# Side-chain requirements of a minibinder against elongation factor 1-beta

The target is elongation factor 1-beta from a Thermoproteota archaeon.

Target sequence: MGRVLLEVVLYPESADVLDSVRSSLQSKLAEVAEIVDVSERPIAFGLSAIAVRLIVDESLGTEPVERVLGEISGLSSFNIERVTRVL

Starting binder sequence: MSKEEILEILKMIKEILEERYNETKREVENGNGGDADRLYEIQRELAPMIWILRVMIRELEKEIAEN

Structure prediction before any mutation:
Amino acid sequence: MGRVLLEVVLYPESADVLDSVRSSLQSKLAEVAEIVDVSERPIAFGLSAIAVRLIVDESLGTEPVERVLGEISGLSSFNIERVTRVL
Amino acid sequence: MSKEEILEILKMIKEILEERYNETKREVENGNGGDADRLYEIQRELAPMIWILRVMIRELEKEIAEN
């Protein structure tokens, strides 16, 4: 049964919404993926992105995760940085 | 240079980077495995730049609107 590890970075709209975005992503992503870890990544000007590592079923691909992330309020954008096959 | 002129320049740069980002995303989705690591590397570099530009544009638009 094939699984993939997704490494995703979320970019909040501002520093003010960082905590609410983190809470929303954890609850919503748990619906479609196994969350391996969540961390902050400082970027610039006091702004931090949120890095997450997720495991999803290979047959479902990245689409369920992308759909859920598009529903998060306060999220400016996200980027899938890596997709790695796991057994 | 006026705030409005700076805003137009920032938007132009953001659009150029977004076009490049979307192009690489489509190439990854087409499954051309020989360059997949390189394409993800390009996206990883572009995504934070696009994000910072979006923040700068939003802040400058607010400043213009308040005056």

All structures and outcomes described here are computed predictions, and none has been checked by experiment.

## The second helix and the surface around target Y11

The first design introduces Q43Y/A47G into the binder's second helix. Q43 only grazes the target's N79 and I80, while A47 rests against the target's Y11 and N79. Predicted affinity falls relative to the starting binder, and no reliable complex is obtained. Glycine removes a packing methyl group and tends to destabilize helices, while tyrosine adds considerable bulk, so either substitution could be responsible.

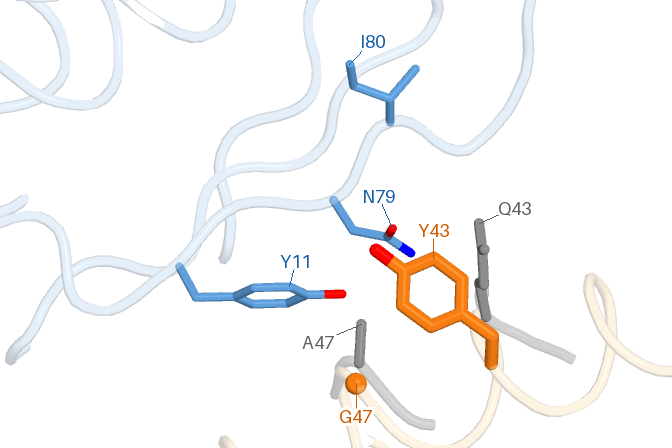
Q43Y/A47G near target Y11, N79 and I80, with old side chains in gray, new ones in orange and target residues in blue. Only one of the repeated predictions is pictured each time, with dashes for its possible hydrogen bonds; the text goes by what most predictions agree on, which may be fewer bonds.

The next design, R44F/I52L, alters the arginine lying against target E81 and the isoleucine touching target F45. It is expected to be a weaker binder than the start, and its placement on the target is uncertain. Losing a positive charge beside a glutamate is a plausible cause, although the pair does not separate the two effects.

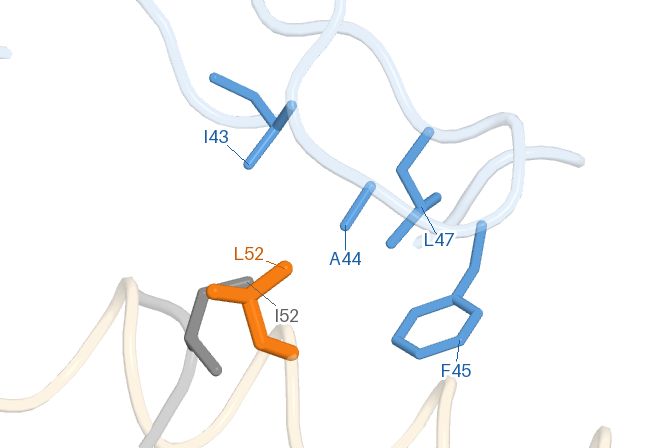
I52L beside target I43, A44, F45 and L47.

Y21L/W51V replaces two aromatic residues. Y21, on the binder's first helix, packs against target N79 and hydrogen bonds to it. W51 contacts target Y11, P12, I43 and L47 and hydrogen bonds to the P12 backbone. Predicted affinity drops, with no dependable binding geometry. Neither new side chain can form a hydrogen bond, and both are smaller, so the loss may arise at either site.

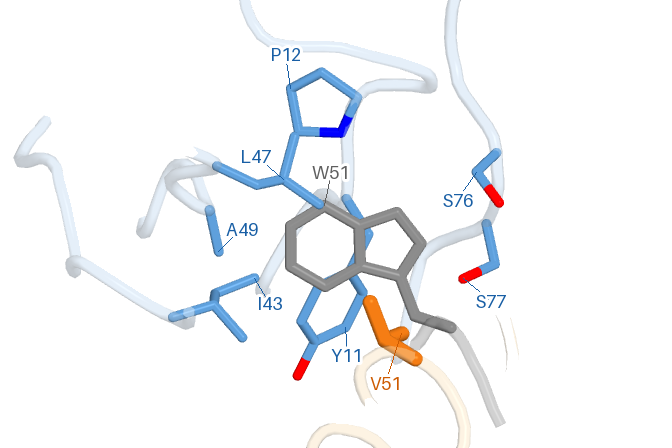
W51V among target Y11, P12, I43, L47, S76 and S77.

A47M lengthens the binder side chain that meets target Y11 and N79. The result is expected to bind more weakly, and it finds no well-defined position on the target. The helix probably lies too close to the target here to accommodate methionine.

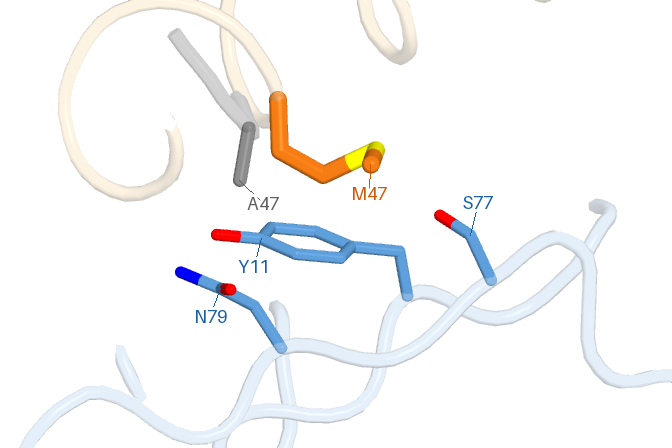
A47M facing target Y11, S77 and N79.

R44H changes only the binder residue lying along target E81. Predicted affinity declines, and the arrangement of the complex is again uncertain. Histidine is shorter than arginine and mostly uncharged at neutral pH, which suggests that reach, positive charge or both matter opposite this glutamate.

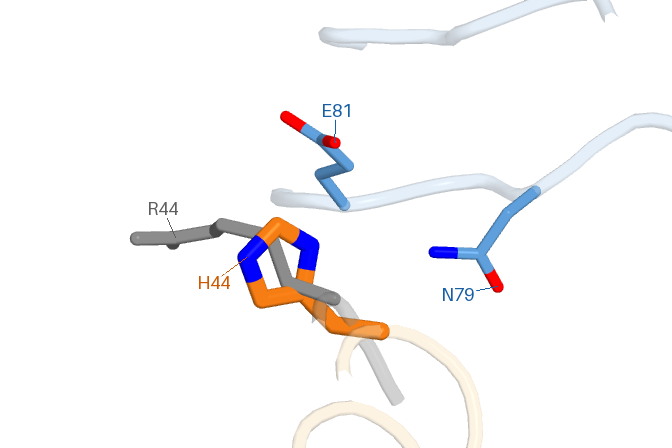
R44H near target N79 and E81.

## Target P12 and the F45 loop

In I52W, tryptophan replaces the isoleucine that touches F45 in a loop of the target. This design is predicted to be a weaker binder and yields no trustworthy complex. The large, rigid indole may not fit between the helix and the loop. The starting sequence remains the best design so far.

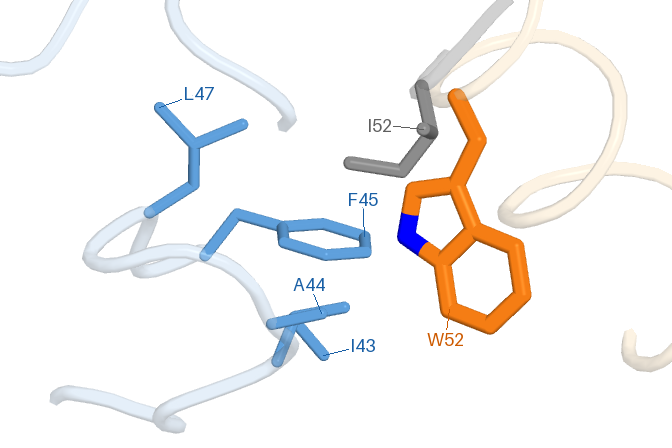
I52W beside target I43, A44, F45 and L47.

W51Y exchanges the ring that covers target Y11, P12, I43 and L47 and bonds to the P12 backbone. Predicted affinity rises, and this becomes the best design so far. Y51 keeps the hydrogen bond and the packing on target Y11, P12 and L47, while trading I43 for S76. The binder's I52 also loses touch with target F45. These contacts do not clearly explain the gain, though the narrower ring may seat its hydrogen-bond donor more comfortably.

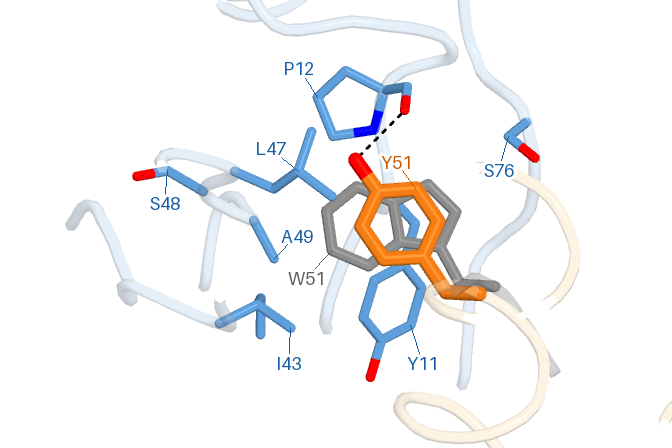
W51Y among target Y11, P12, I43, L47 and S76.

With Y51 retained, E41D shortens an acidic binder residue that has no persistent contact with the target. Predicted affinity is essentially unchanged, and the substitution is not kept. D41 likewise stays clear of the target, as suits a position with little role in recognition.

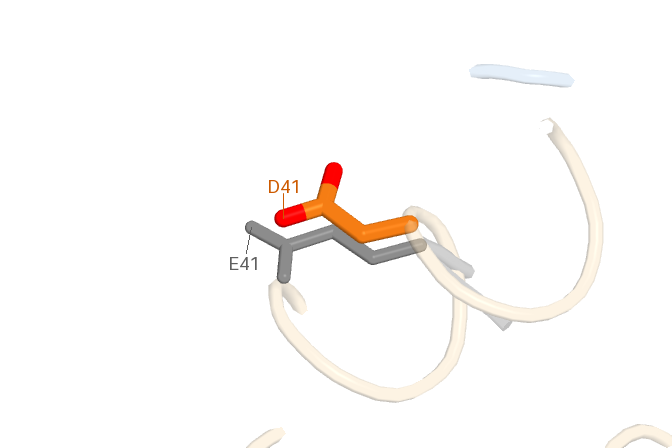
E41D, with no target residue near enough to be drawn.

R44Y/I52F places aromatic rings at two binder positions. In the best design so far, R44 packs on target E81 and forms a salt bridge with it, and I52 touches target I43. Predicted affinity falls sharply, leaving no credible bound arrangement. Loss of the salt bridge and crowding at position 52 could both contribute, consistent with the separate results for R44H and I52W.

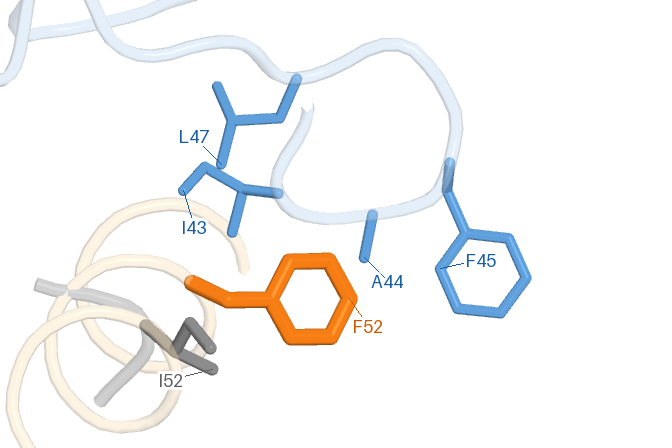
I52F beside target I43, A44, F45 and L47.

V55Y enlarges a residue farther along the second helix, where valine contacts target L47. The design is expected to be a stronger binder, and Y55 is carried forward with Y51. The new ring reaches target F45 as well as L47. Elsewhere, binder I52 gains contact with target A44 and F45, and binder Y40 with target I80, although binder R54 loses its hydrogen bond to target S76. Fuller coverage of the hydrophobic loop is the likely benefit.

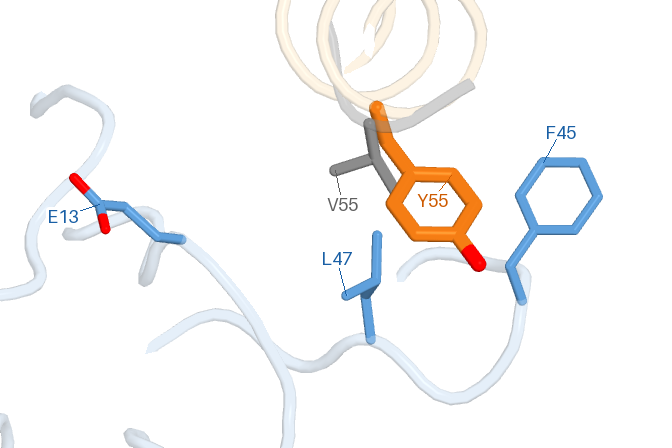
V55Y near target E13, F45 and L47.

## The target strand from N79 to V83

Y40I/A47L changes the binder tyrosine that lies over target I80, E81 and V83, together with the alanine against target Y11 and N79. This is expected to be a much weaker binder than the best design so far, and no reliable complex emerges. Leucine may crowd position 47 as methionine appears to, but the loss of the ring at position 40 could also be costly.

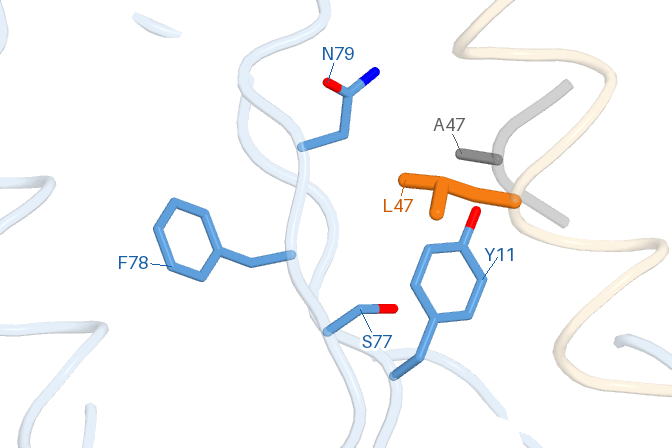
A47L facing target Y11, S77, F78 and N79.

Y21E/Y51L removes two binder tyrosines. Y21 packs on and hydrogen bonds to target N79, and Y51 now touches target Y11, P12, I43, L47 and S76 while bonding to the P12 backbone. Predicted affinity falls. E21 hardly reaches target N79, and L51 retains only target Y11 and L47, without the hydrogen bond. Binder A47 and M56 lose contact with target N79 and F45, respectively, and the hydrogen bond from binder R54 moves from target S77 to S76. The interface seems to loosen at both substituted sites, so neither alone can be blamed.

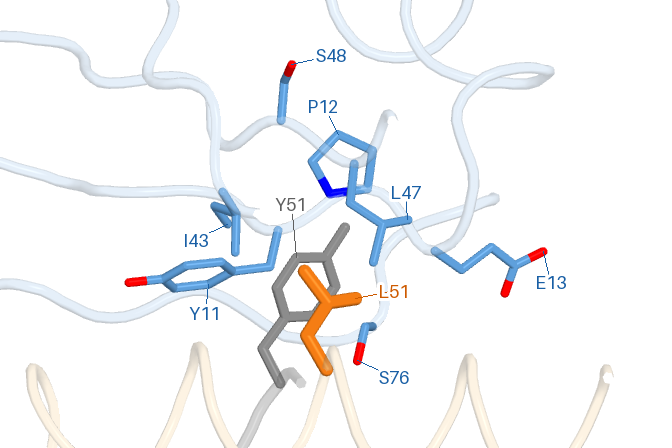
Y51L among target Y11, P12, I43, L47 and S76.

E41D/Q43K combines a change at the binder's noncontacting glutamate with one at the glutamine that brushes target N79 and I80. Predicted affinity rises substantially, and both substitutions join Y51 and Y55 in the best design so far. D41 still has no lasting target contact. K43 packs against target N79, hydrogen bonds to it through both side chain and backbone, and also bonds to the backbone of target I80. Because E41D alone was neutral in an earlier background, lysine probably accounts for the gain. Its long, flexible chain can lie along the strand and bring an amino group to the oxygen atoms there.

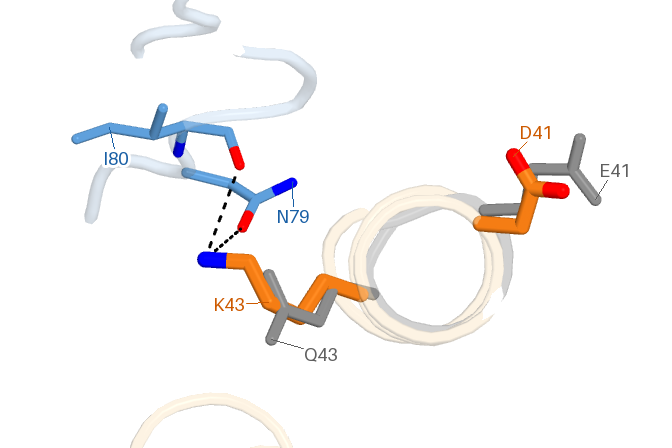
E41D/Q43K, shown with target N79 and I80.

## Packing along the second helix

I52L is now tested alone, at a position where isoleucine contacts target I43, A44 and F45. Predicted affinity stays about level, and isoleucine is retained. Leucine touches the same residues, although binder R54 loses its bond to target S77 and binder M56 its contact with target F45. The site apparently accepts either aliphatic isomer. This points to R44F as the likelier liability in R44F/I52L, though the backgrounds differ.

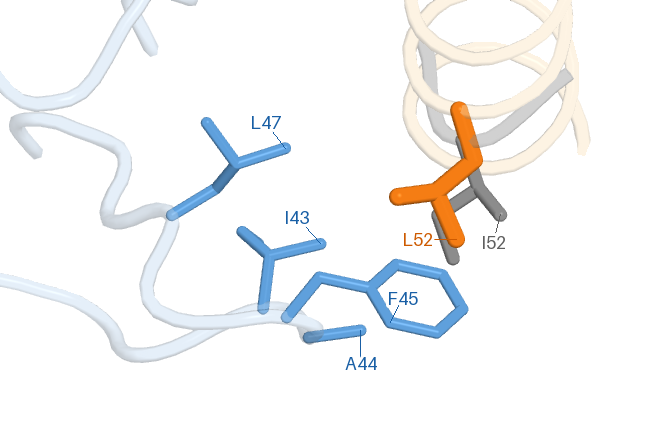
I52L against target I43, A44, F45 and L47.

Y51P substitutes proline for the tyrosine that bonds to the target's P12 backbone and packs among Y11, P12, I43, L47 and S76. The design is expected to be a far weaker binder, and its bound position cannot be established. Proline removes both the ring's broad surface and its hydrogen bond, and it probably distorts the helix as well.

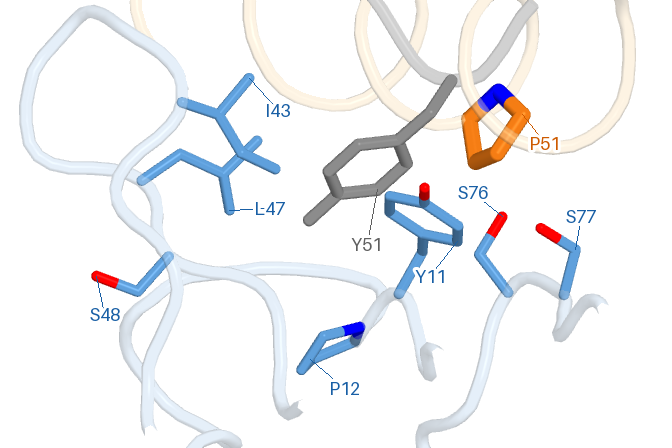
Y51P among target Y11, P12, I43, L47, S76 and S77.

Y40F removes the hydroxyl from a binder ring that now spans target I80, E81, R82 and V83. There is little change in predicted affinity, and Y40 stays. F40 preserves the contacts with target E81, R82 and V83 but not I80, suggesting that the ring does most of the work here.

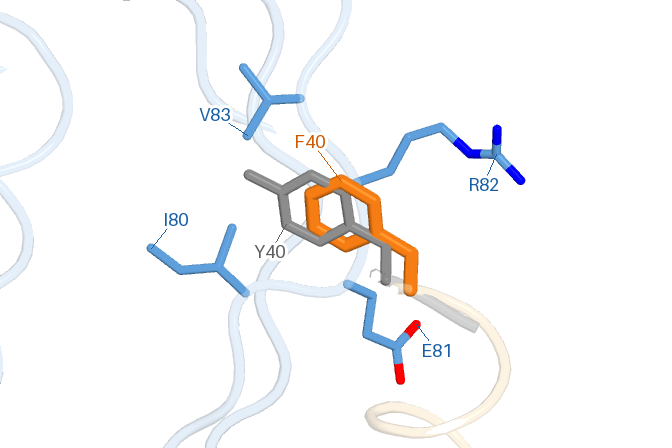
Y40F over target I80, E81, R82 and V83.

D37N/A47M neutralizes a binder aspartate with no stable target contact and enlarges the alanine facing target Y11 and N79. Predicted affinity falls steeply. N37 remains away from the target, and M47 touches the same residues as alanine did. However, binder Y21 loses both its packing and its hydrogen bond with target N79, and binder E29 moves away from the similarly charged target E66. Since A47M was also unfavorable alone, methionine is the likelier cause, perhaps by wedging the first helix away from the target.

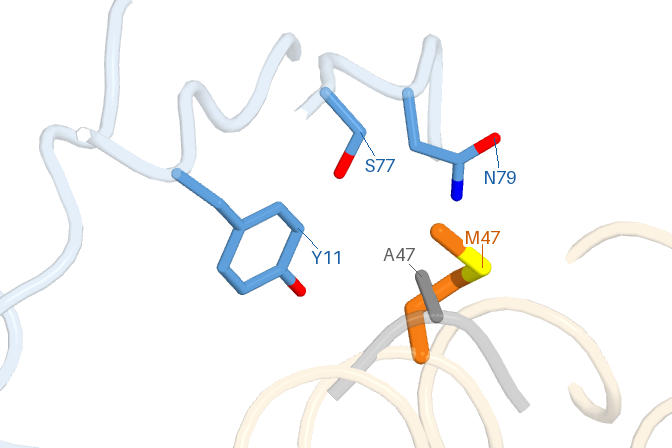
A47M beside target Y11, S77 and N79.

Y55F takes the hydroxyl off the binder tyrosine that covers target F45 and L47. The design is expected to bind about as well as the best design so far, which keeps Y55. Phenylalanine makes the same contacts, supporting the view that the advantage over valine comes from the ring.

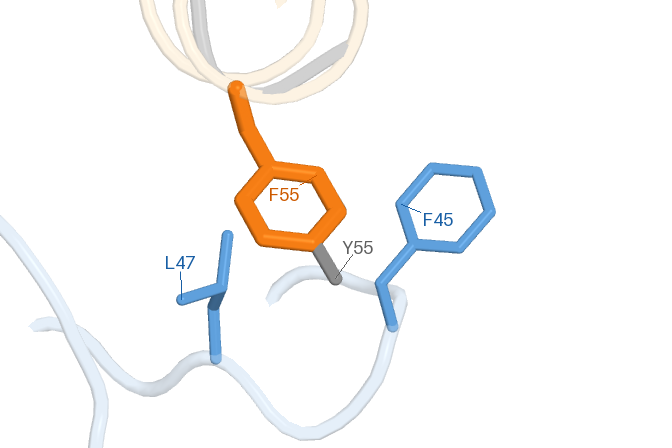
Y55F against target F45 and L47.

A47I puts a branched side chain in place of the alanine that meets target Y11 and N79. It is expected to be a much weaker binder. I47 keeps those contacts, but binder Y21 again loses its hold on target N79, and binder E29 again separates from target E66. Any relief of charge repulsion seems insufficient to compensate. The recurrence of this pattern with a single substitution suggests that bulk at position 47 displaces neighboring parts of the interface.

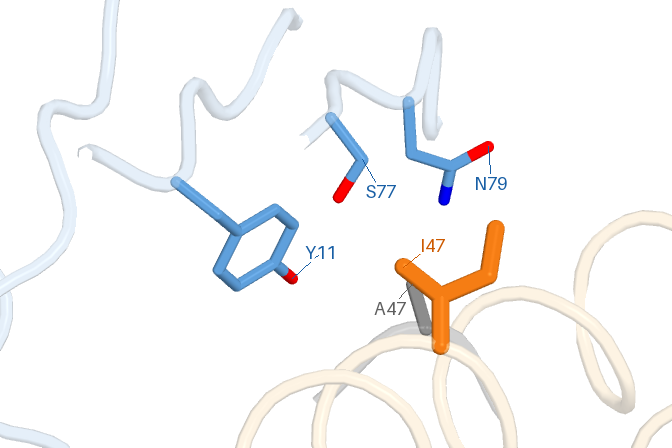
A47I facing target Y11, S77 and N79.

## The complex as a whole

The best design overall carries E41D/Q43K/W51Y/V55Y. It is expected to be a much stronger binder than the start, and its interface is predicted with confidence.

Final binder sequence: MSKEEILEILKMIKEILEERYNETKREVENGNGGDADRLYDIKRELAPMIYILRYMIRELEKEIAEN

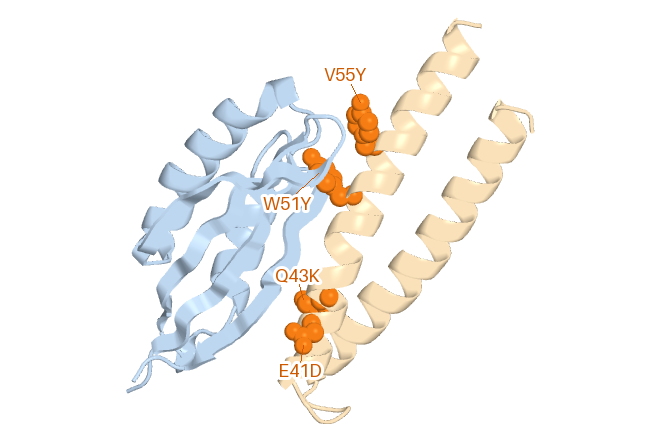
The final complex, with the target in pale blue, the binder in pale orange and side chains that differ from the start as orange spheres.

## What the target asks of a binder

Along the target strand from N79 to V83, the predictions favor long polar side chains and aromatic cover. Binder K43 bonds to target N79 and the I80 backbone, and binder R44 pairs with target E81. Binder position 40 accepts tyrosine or phenylalanine. Binder Y21 also engages target N79 and appears worth preserving, although it was never changed alone.

Around target Y11 and P12, the favored pattern is alanine at binder position 47 and, at 51, an aromatic ring that can hydrogen bond to the P12 backbone, with tyrosine preferred to tryptophan. The target's hydrophobic patch from I43 to L47 is best matched by isoleucine or leucine at binder position 52 and tyrosine or phenylalanine at 55. Binder P48, R54, M56 and R58 add contacts but remain untested, while position 41 seems indifferent to the choice between glutamate and aspartate.

The predictions argue against side chains larger than alanine at binder position 47, aromatic rings at 52, giving up the arginine at 44, and aliphatic residues or proline at 51. Added bulk is favored at position 55, where there appears to be uncovered hydrophobic surface to reach, and disfavored where the helix already lies close to the target.